# Side-chain replacements in a nanobody designed against UPF0122 protein M1R53_03190

The starting design is a 119-residue nanobody (VHH) modelled against UPF0122 protein M1R53_03190 from Eubacteriales, where it sits across the N-terminus and a mostly helical surface. All structures and binding effects described here are computed, and none has been measured.

Target sequence: MKVLDDYIYIGRLLDFYGSLLTESESKSVDYYYNEDYSLTEIAELLSISRQAVSLNIKRAIDKLKSFEDALKLIEKFEKKKEDKEKLEIIFKGLSSCDDIDEIKGRIKEAEEIIKEM

Starting binder sequence: EVQLLESGGGLVQPGGSLRLSCAASGRTSSIYFMAWFRQAPGKERELVSEISDLDFINYADSVKGRFTISRDNSKNTLYLQMNSLKPEDTAVYYCNAIIPRGGIPYHYWGQGTLVTVSS

This is the structural model for those sequences.
């Protein structure tokens, strides 16, 4: 479900960039994505209209997305995680490898990954 | 504790239009996402369109530009306007509502409404 995947992704944006939002920007989006409150419940908690809650959340989402567009912290984090996993596979393969030329090739591959980290 | 009732299915000629409705009752304020799914004979149930309570909308590629999802919160009703219908749109159409609880999406289903597109 693309809508559910987007719901999870916005939660990740909030984890990385939520501290860059003002308190008023973050209240509604925190309740909605982190506390699973309905728009009606958030409106009651904040003493504002449901329409205002919806607007605040949409604005916060757009701002969070603009932070990732500019800063790429999630993208960079995922690249580092991918590179770490590649290195772990390379090193595990070395422990079972008897061919010196293959060992040299795998070490060179690891060096290239580290160079780009 | 959410009940969904579809209506508006029927027989229509290719190129025709239908409007499906899904009336929601029960704890409707807890619904985050609503969707239309369809299941043609001998095929798996597939997503047609979805809408969030924030009005984020998505369509399957096969229906994009022909179908329009909408909702009326005052009536707790989800709609699917289906235009330029093709024989391959023939299916049982299901309304789906999603309530997340502790990060787990719980699905509620209607009984379905049959749409037949045939000359």
């Amino acid at each position: 479900m693309k809508v559910l995947d987007d719901y999870i992704y916005i939660g990740r944006l909030l984890d990385f960039y939520g501290s860059l939002l003002t308190e008023s920007e973050s209240k509604s989006v925190d309740y909605y994505y982190n506390e699973d409150y309905s728009l009606t419940e958030i409106a009651e908690l904040l003493s504002i209209s449901r329409q205002a809650v919806s607007l605040n959340i949409k604005r916060a989402i757009d701002k969070l997305k603009s932070f990732e567009d500019a800063l790429k912290l999630i993208e960079k984090f995922e690249k580092k995680k991918e590179d770490k996993e590649k290195l772990e596979i390379i090193f595990k393969g070395l422990s079972s490898c008897d061919d010196i030329d293959e060992i040299k090739g795998r070490i060179k591959e690891a060096e290239e990954i580290i160079k780009e980290m | 504790e959410v009940q969904l009732l579809e209506s508006g299915g029927g027989l229509v000629q290719p190129g025709g239009s239908l409007r499906l409705s899904c009336a929601a009752s029960g704890r409707t304020s807890s619904i985050y996402f609503m969707a239309w799914f369809r299941q043609a004979p001998g095929k798996e149930r597939e997503l047609v369109s979805e809408i969030s309570d924030l009005d984020f909308i998505n369509y399957a590629d096969s229906v994009k530009g022909r179908f329009t999802i909408s909702r009326d919160n005052s009536k707790n009703t989800l709609y699917l306007q289906m235009n330029s219908l093709k024989p391959e749109d023939t299916a049982v159409y299901y309304c789906n509502a999603i309530i997340p609880r502790g990060g787990i999406p719980y699905h509620y289903w209607g009984q379905g409404t049959l749409v037949t597109v045939s000359s």

Numbering is sequential along each chain and follows no antibody scheme. In the binder's CDR1 loop, Tyr32 lies against target Tyr7, Tyr32 and Asp36 and hydrogen-bonds to the backbone of target Asp36 and Tyr37, while Phe33 covers target Val3, Leu4 and Tyr7. In CDR2, Glu50 hydrogen-bonds to the backbone of target Lys2 and Val3, Asp53 meets target Tyr32 and Leu39, and Leu54 sits among target Tyr32, Leu39, Ser54 and Ile57. Binder Phe37, Phe56, Asn58 and Pro105 touch target Met1, Ile61, Lys2 and Leu4, respectively.

All replacements are in the binder. Each variant is made from, and compared with, the best design so far, called the reference.

Variant 1. Pro100→Ile is predicted to make the binder hold the target far more tightly. Proline at this CDR3 position has no lasting contact, whereas isoleucine rests against target Tyr7. Binder Ile98 also gains contact with target Leu4, and the backbone of binder Ser29 hydrogen-bonds to target Ser38, while binder Phe56 eases off target Ile61. A branched hydrocarbon against an aromatic ring plausibly contributes, as may the removal of proline's backbone constraint. This variant becomes the reference.

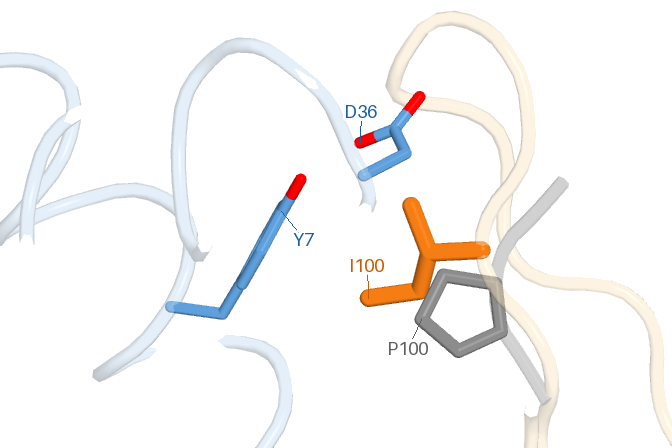
Pro100→Ile near target Tyr7 and Asp36, with the old side chain in gray, the new one in orange and target residues in blue. Each close-up shows one of several predicted models, with close polar atoms joined by dashes; a bond that most other predictions lack is treated as absent in the text.

Variant 2. Asp53→Glu neither helps nor hurts predicted binding appreciably. Both acids form a salt bridge with target Arg50 and touch target Leu39. The longer glutamate trades contact with target Tyr32 for target Ser38 and adds a hydrogen bond to the target Leu39 backbone. The preserved charge pair may explain the even result, and the reference keeps Asp53.

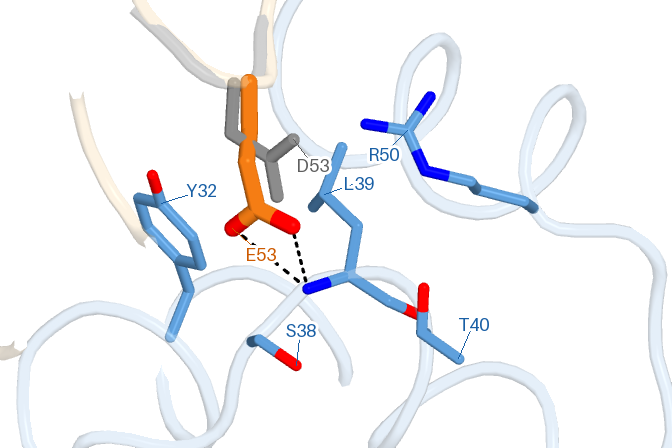
Asp53→Glu with target Tyr32, Ser38, Leu39 and Arg50.

Variant 3. Ser30→Thr + Asp53→Tyr, compared with the reference, produces much looser computed binding. Ser30 in CDR1 only grazes target Ser38 and Glu41, whereas Asp53 pairs with target Arg50. The variant has no reliable placement on the target, so its contacts are unknown. Exchanging the acid for a bulky neutral ring is a likely cost, although the two replacements cannot be separated.

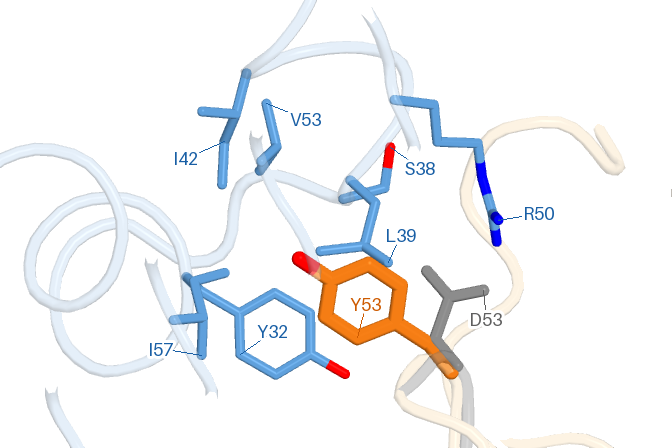
Asp53→Tyr, laid onto the reference pose, among target Tyr32, Leu39, Arg50 and Ile57.

Variant 4. The predicted consequence of Phe33→Lys for complex formation is a large loss. The phenylalanine lies on target Val3, Leu4 and Tyr7, and no dependable bound arrangement emerges with lysine. This largely nonpolar patch probably offers a charged amine little in return for the water it would have to shed.

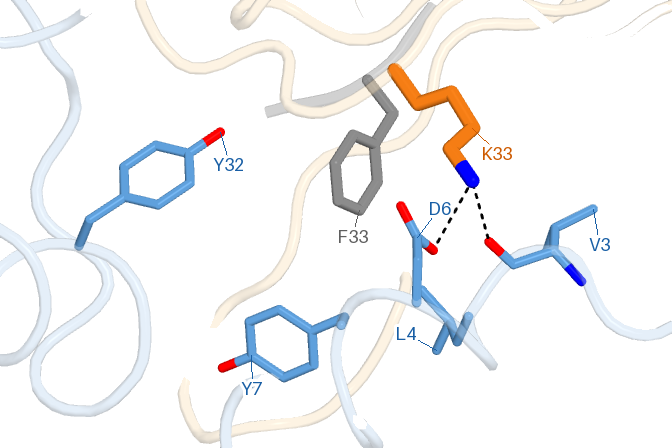
Phe33→Lys beside target Val3, Leu4, Asp6 and Tyr7.

Variant 5. With Ser52→Arg + Ile100→Leu, the modelled affinity falls sharply. Ser52 in CDR2 just brushes target Val3, and Ile100 contacts target Tyr7; where their replacements would sit is uncertain. Arginine may be too large for the serine's site, and leucine branches differently from isoleucine, so either could be responsible.

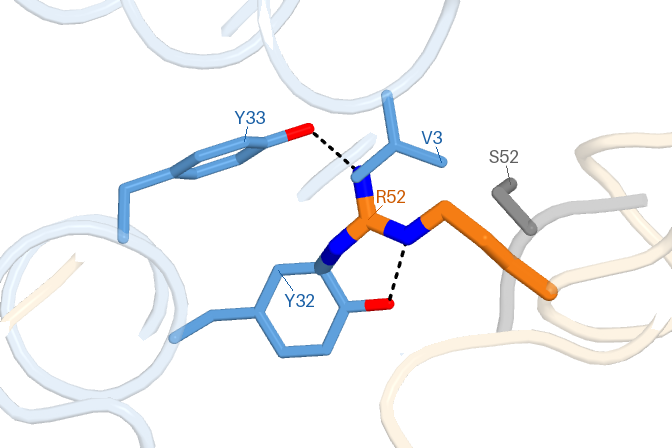
Ser52→Arg near target Val3, Tyr32 and Tyr33.

Variant 6. When Phe33→Leu + Ile98→Asp is introduced, expected binding goes down steeply. In the reference, Ile98 in CDR3 rests on target Met1 and Leu4, adjoining the patch under binder Phe33. The new complex is too uncertain to inspect. Leucine preserves nonpolar character, whereas aspartate brings a charge to a hydrophobic surface, making it the likelier cause on chemical grounds alone.

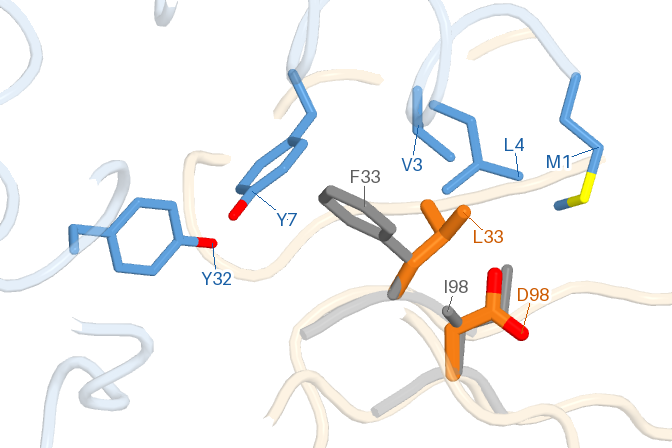
Phe33→Leu + Ile98→Asp, superimposed on the reference pose, with target Met1, Val3, Leu4 and Tyr7.

Variant 7. The binder carrying Tyr32→Leu + Phe33→Arg is predicted to bind far more loosely. Both CDR1 rings contact target Tyr7 in the reference, and the variant finds no well-defined position. Leucine cannot reproduce the tyrosine's side-chain hydrogen bonding to the target backbone, and arginine brings a charge toward target Val3 and Leu4. Both changes may contribute.

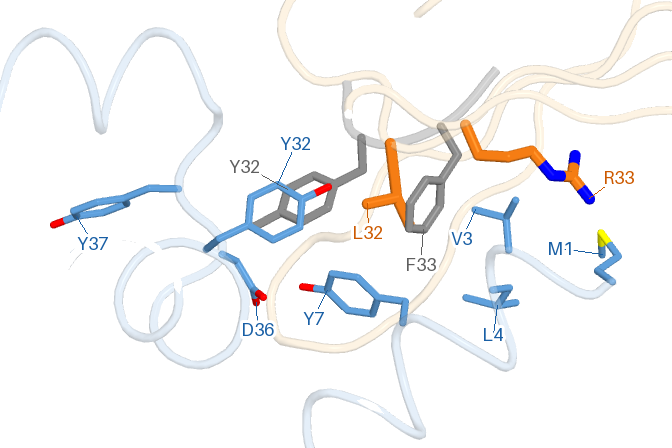
Tyr32→Leu + Phe33→Arg with target Val3, Leu4, Tyr7, Tyr32, Asp36 and Tyr37.

Variant 8. His107→Asp greatly hurts computed binding. The histidine, in CDR3, has only a glancing contact with target Met1 and Leu4, yet the variant cannot be placed with confidence. So slight a contact does not explain so large a loss.

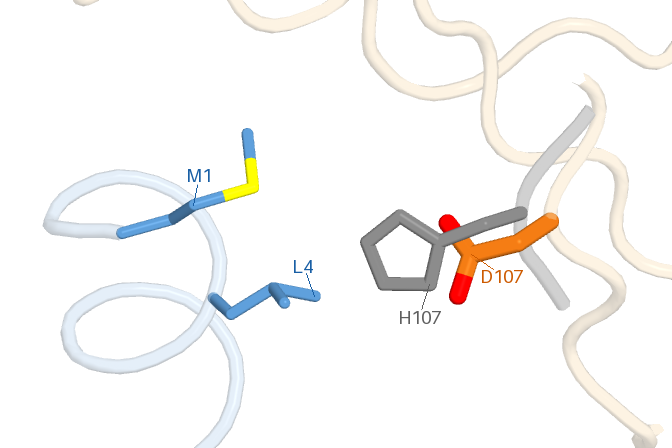
His107→Asp, laid onto the reference pose, near target Met1 and Leu4.

Variant 9. Relative to the reference, Ile100→Trp gives much weaker predicted binding. Isoleucine fits against target Tyr7, while tryptophan leaves the binding geometry unresolved. Both are hydrophobic, which suggests that size and shape matter here and that the broad, rigid indole is hard to accommodate.

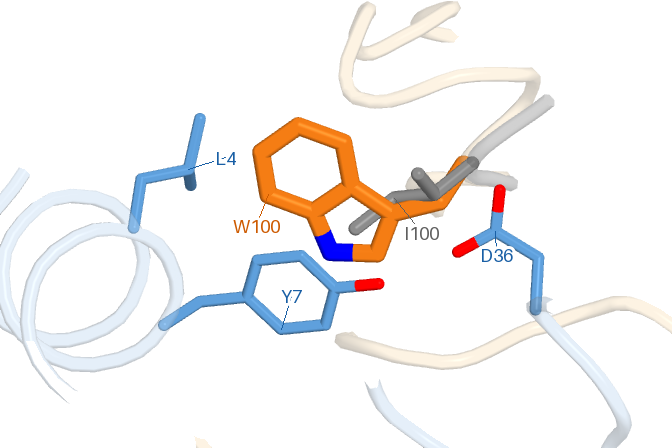
Ile100→Trp beside target Leu4, Tyr7 and Asp36.

Variant 10. For Glu50→Asp + Phe56→Met, the computed result is a large loss of binding. Glu50 lies along target Met1, Lys2 and Val3 and hydrogen-bonds to the backbone there, whereas Phe56 only skims target Val3, Lys58 and Ile61. No trustworthy contacts are available for the variant. Aspartate keeps the charge but is one methylene shorter and may fail to reach the backbone, though an effect of the methionine cannot be excluded.

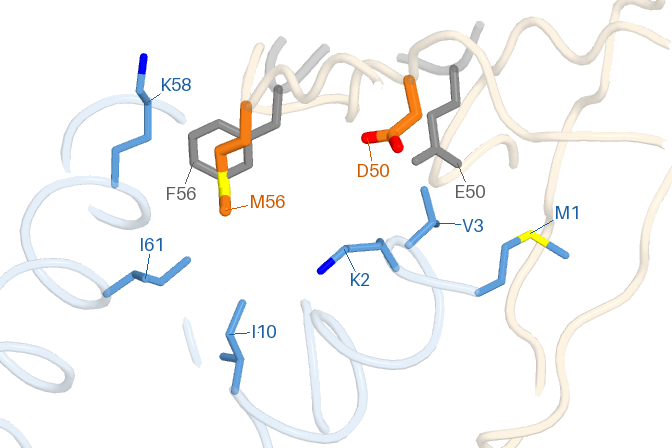
Glu50→Asp + Phe56→Met with target Met1, Lys2, Val3, Lys58 and Ile61.

Variant 11. With Pro105→Ile, predicted affinity stays about where it was. Either residue at this CDR3 position rests on target Leu4. Binder Phe56 regains contact with target Ile61, but binder Ile98 leaves target Leu4, and binder Tyr32 loses its packing against target Tyr37 and its hydrogen bond to the target Tyr32 backbone. These shifts appear to balance, and the replacement is not carried forward.

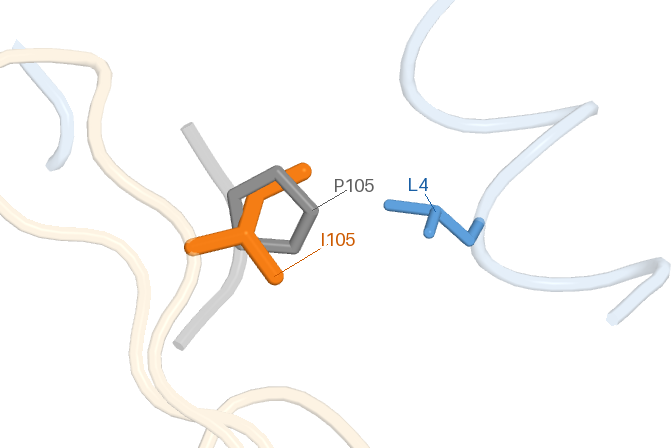
Pro105→Ile next to target Leu4.

Variant 12. When Asp53→Ile is made, modelled binding drops a long way. Aspartate touches target Tyr32 and Leu39 and pairs with target Arg50; with isoleucine, the binder has no settled position. A hydrocarbon cannot form that salt bridge. Since glutamate is tolerated, this single replacement suggests that the negative charge is what counts.

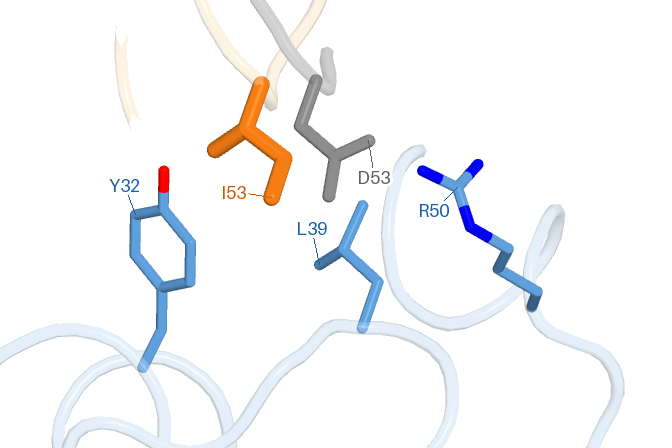
Asp53→Ile with target Tyr32, Leu39 and Arg50.

Variant 13. Glu50→Gln + Ile100→Lys is expected to leave the binder far more weakly attached. The original residues engage the target's N-terminal backbone and Tyr7, respectively, and the new contacts cannot be established. Neutral glutamine generally accepts hydrogen bonds less strongly than glutamate, and lysine puts a charge into a hydrophobic contact. Either could account for the loss.

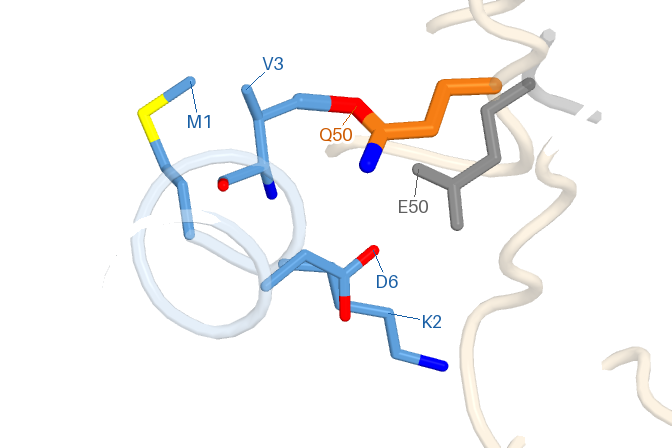
Glu50→Gln near target Met1, Lys2, Val3 and Asp6.

Variant 14. Phe56→Tyr does little to help or hurt computed binding. Both rings make only marginal contact with target Val3, Lys58 and Ile61. The added hydroxyl apparently finds neither a useful partner nor an obstacle at this edge of the interface, and the reference retains Phe56.

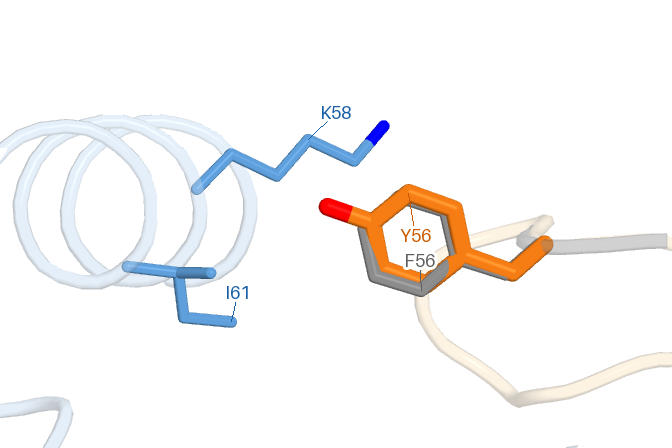
Phe56→Tyr beside target Lys58 and Ile61.

Variant 15. Ala35→Met + Phe56→Trp produces far looser predicted binding than the reference. Ala35 in CDR1 scarcely reaches target Met1, and Phe56 is similarly peripheral, yet the variant yields no reliable complex. Both replacements add bulk and might cause crowding, but the contacts themselves offer no explanation.

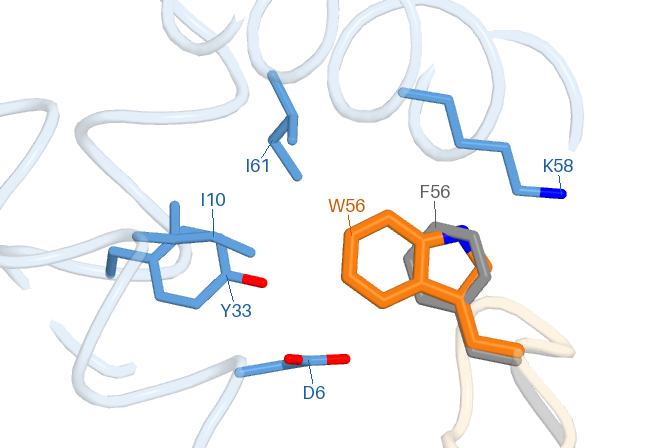
Phe56→Trp among target Asp6, Ile10, Tyr33, Lys58 and Ile61.

Variant 16. The modelled effect of Glu50→Tyr + Gly102→Arg on complex formation is a large loss. In the reference, Glu50 holds the backbone of target Lys2 and Val3, and the backbone of Gly102 in CDR3 hydrogen-bonds to target Asp36. The variant's orientation is uncertain. Tyrosine removes the carboxylate, and arginine may restrict a loop shape that glycine allows, so both interactions could suffer.

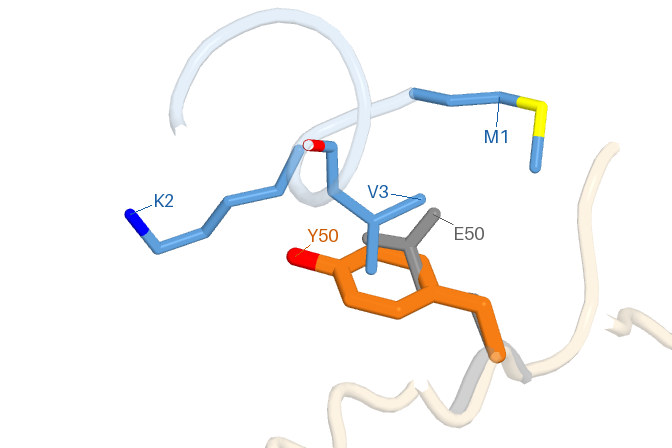
Glu50→Tyr, superimposed on the reference pose, with target Met1, Lys2 and Val3.

Variant 17. With Arg101→Tyr, the expected affinity falls greatly. This CDR3 arginine only lightly touches target Asp36, and the tyrosine variant cannot be positioned reliably. A longer-range attraction between opposite charges may be lost, but the direct contact is too slight to account for the result.

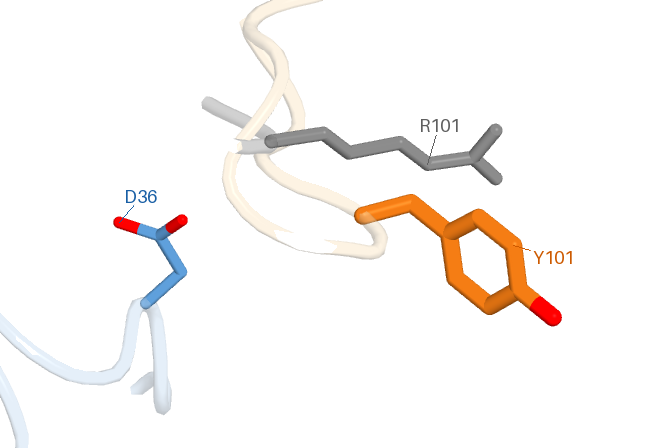
Arg101→Tyr, laid onto the reference pose, near target Asp36.

Variant 18. When Phe33→Ala + His107→Asp is introduced, predicted binding goes up by a large margin. Alanine keeps contact with target Val3 but gives up target Leu4 and Tyr7, and Asp107 has no persistent partner. Binder Tyr32 now lies against target Val3 and hydrogen-bonds to its backbone, releasing target Asp36 and the backbone of target Tyr32. The smaller residue at position 33 plausibly makes room for this shift. Because His107→Asp alone is strongly unfavorable in variant 8, the comparison points to Phe33→Ala, although alanine is not tested without Asp107. Both replacements join Ile100 in the new reference.

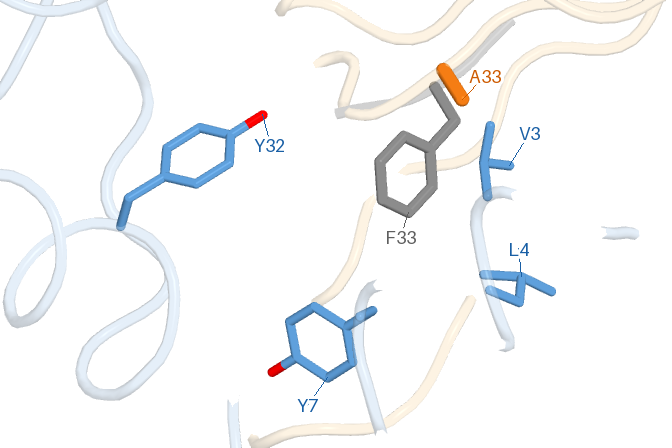
Phe33→Ala with target Val3, Leu4, Tyr7 and Tyr32.

Variant 19. The binder carrying Tyr32→Arg + Ile100→Pro is computed to bind much more loosely. Unlike the tyrosine, arginine does not engage target Val3. It touches target Leu4 and Tyr32 and hydrogen-bonds to target Tyr7 and the backbone of target Tyr32, Asp36 and Tyr37. Proline still touches target Tyr7, and binder Asp53 gains packing and a hydrogen bond with target Tyr32. However, binder Ala33 moves from target Val3 to Leu4, binder Phe37 leaves target Met1, and binder Glu50 loses its hydrogen bond to the target Val3 backbone. The new polar contacts apparently fail to offset a poorer fit around the target's N-terminus, though neither replacement is isolated. The reference is unchanged.

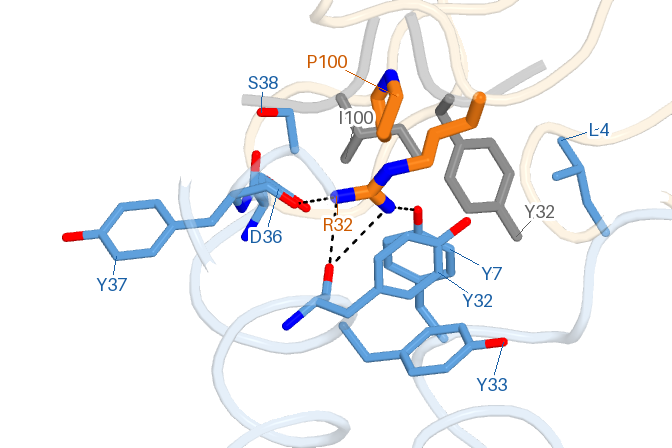
Tyr32→Arg + Ile100→Pro among target Leu4, Tyr7, Tyr32, Asp36 and Tyr37.

The best design overall is variant 18, which carries Phe33→Ala + Pro100→Ile + His107→Asp relative to the start. It is predicted to bind far better than the starting design, and its interface is modelled with confidence.

Final binder sequence: EVQLLESGGGLVQPGGSLRLSCAASGRTSSIYAMAWFRQAPGKERELVSEISDLDFINYADSVKGRFTISRDNSKNTLYLQMNSLKPEDTAVYYCNAIIIRGGIPYDYWGQGTLVTVSS

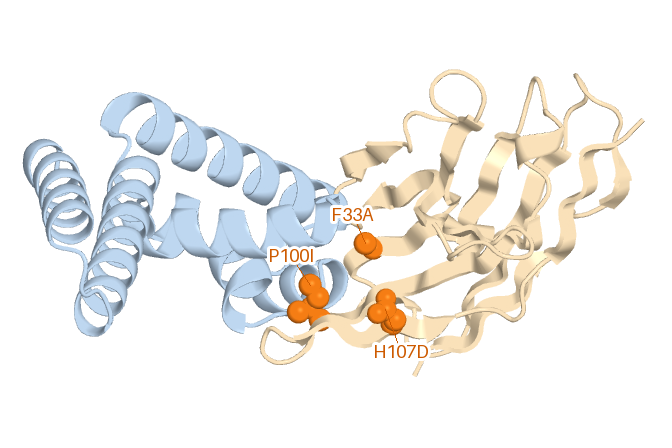
The final complex, with the target in pale blue, the binder in pale orange and the side chains that differ from the start as orange spheres.

The predictions favor a binder that surrounds the target's N-terminal segment with nonpolar side chains while hydrogen-bonding to its backbone. Binder Glu50 and Tyr32 supply those bonds, and a small alanine at position 33, tested together with Asp107, appears to give the tyrosine access. Framework Phe37 and Leu47 meet target Met1, binder Ile98 spans target Met1 and Leu4, and either proline or isoleucine at binder position 105 covers target Leu4. Against target Tyr7, binder position 100 does better with isoleucine than with proline or tryptophan.

Beyond that segment, the predictions favor an acid, aspartate or glutamate, at binder position 53 opposite target Arg50, a residue that also lies close to the like-charged framework Arg71. Binder Leu54 provides neighboring nonpolar packing, although no variant tests it. The backbones of binder Gly102 and Gly103 hydrogen-bond to target Asp36, and arginine is preferred to tyrosine beside them at position 101. Peripheral binder position 56 accepts phenylalanine or tyrosine.

The clearest changes to avoid in the binder are lysine at 33, loss of the acid at 53, tryptophan at 100, and Asp107 while Phe33 remains. Replacing Glu50 or Tyr32, or placing a charge at 98 or 100, is also disfavored, though only on evidence from paired replacements. The opposite outcomes of the two variants that introduce Asp107 show that a replacement's predicted value needs to be judged together with the rest of the binder.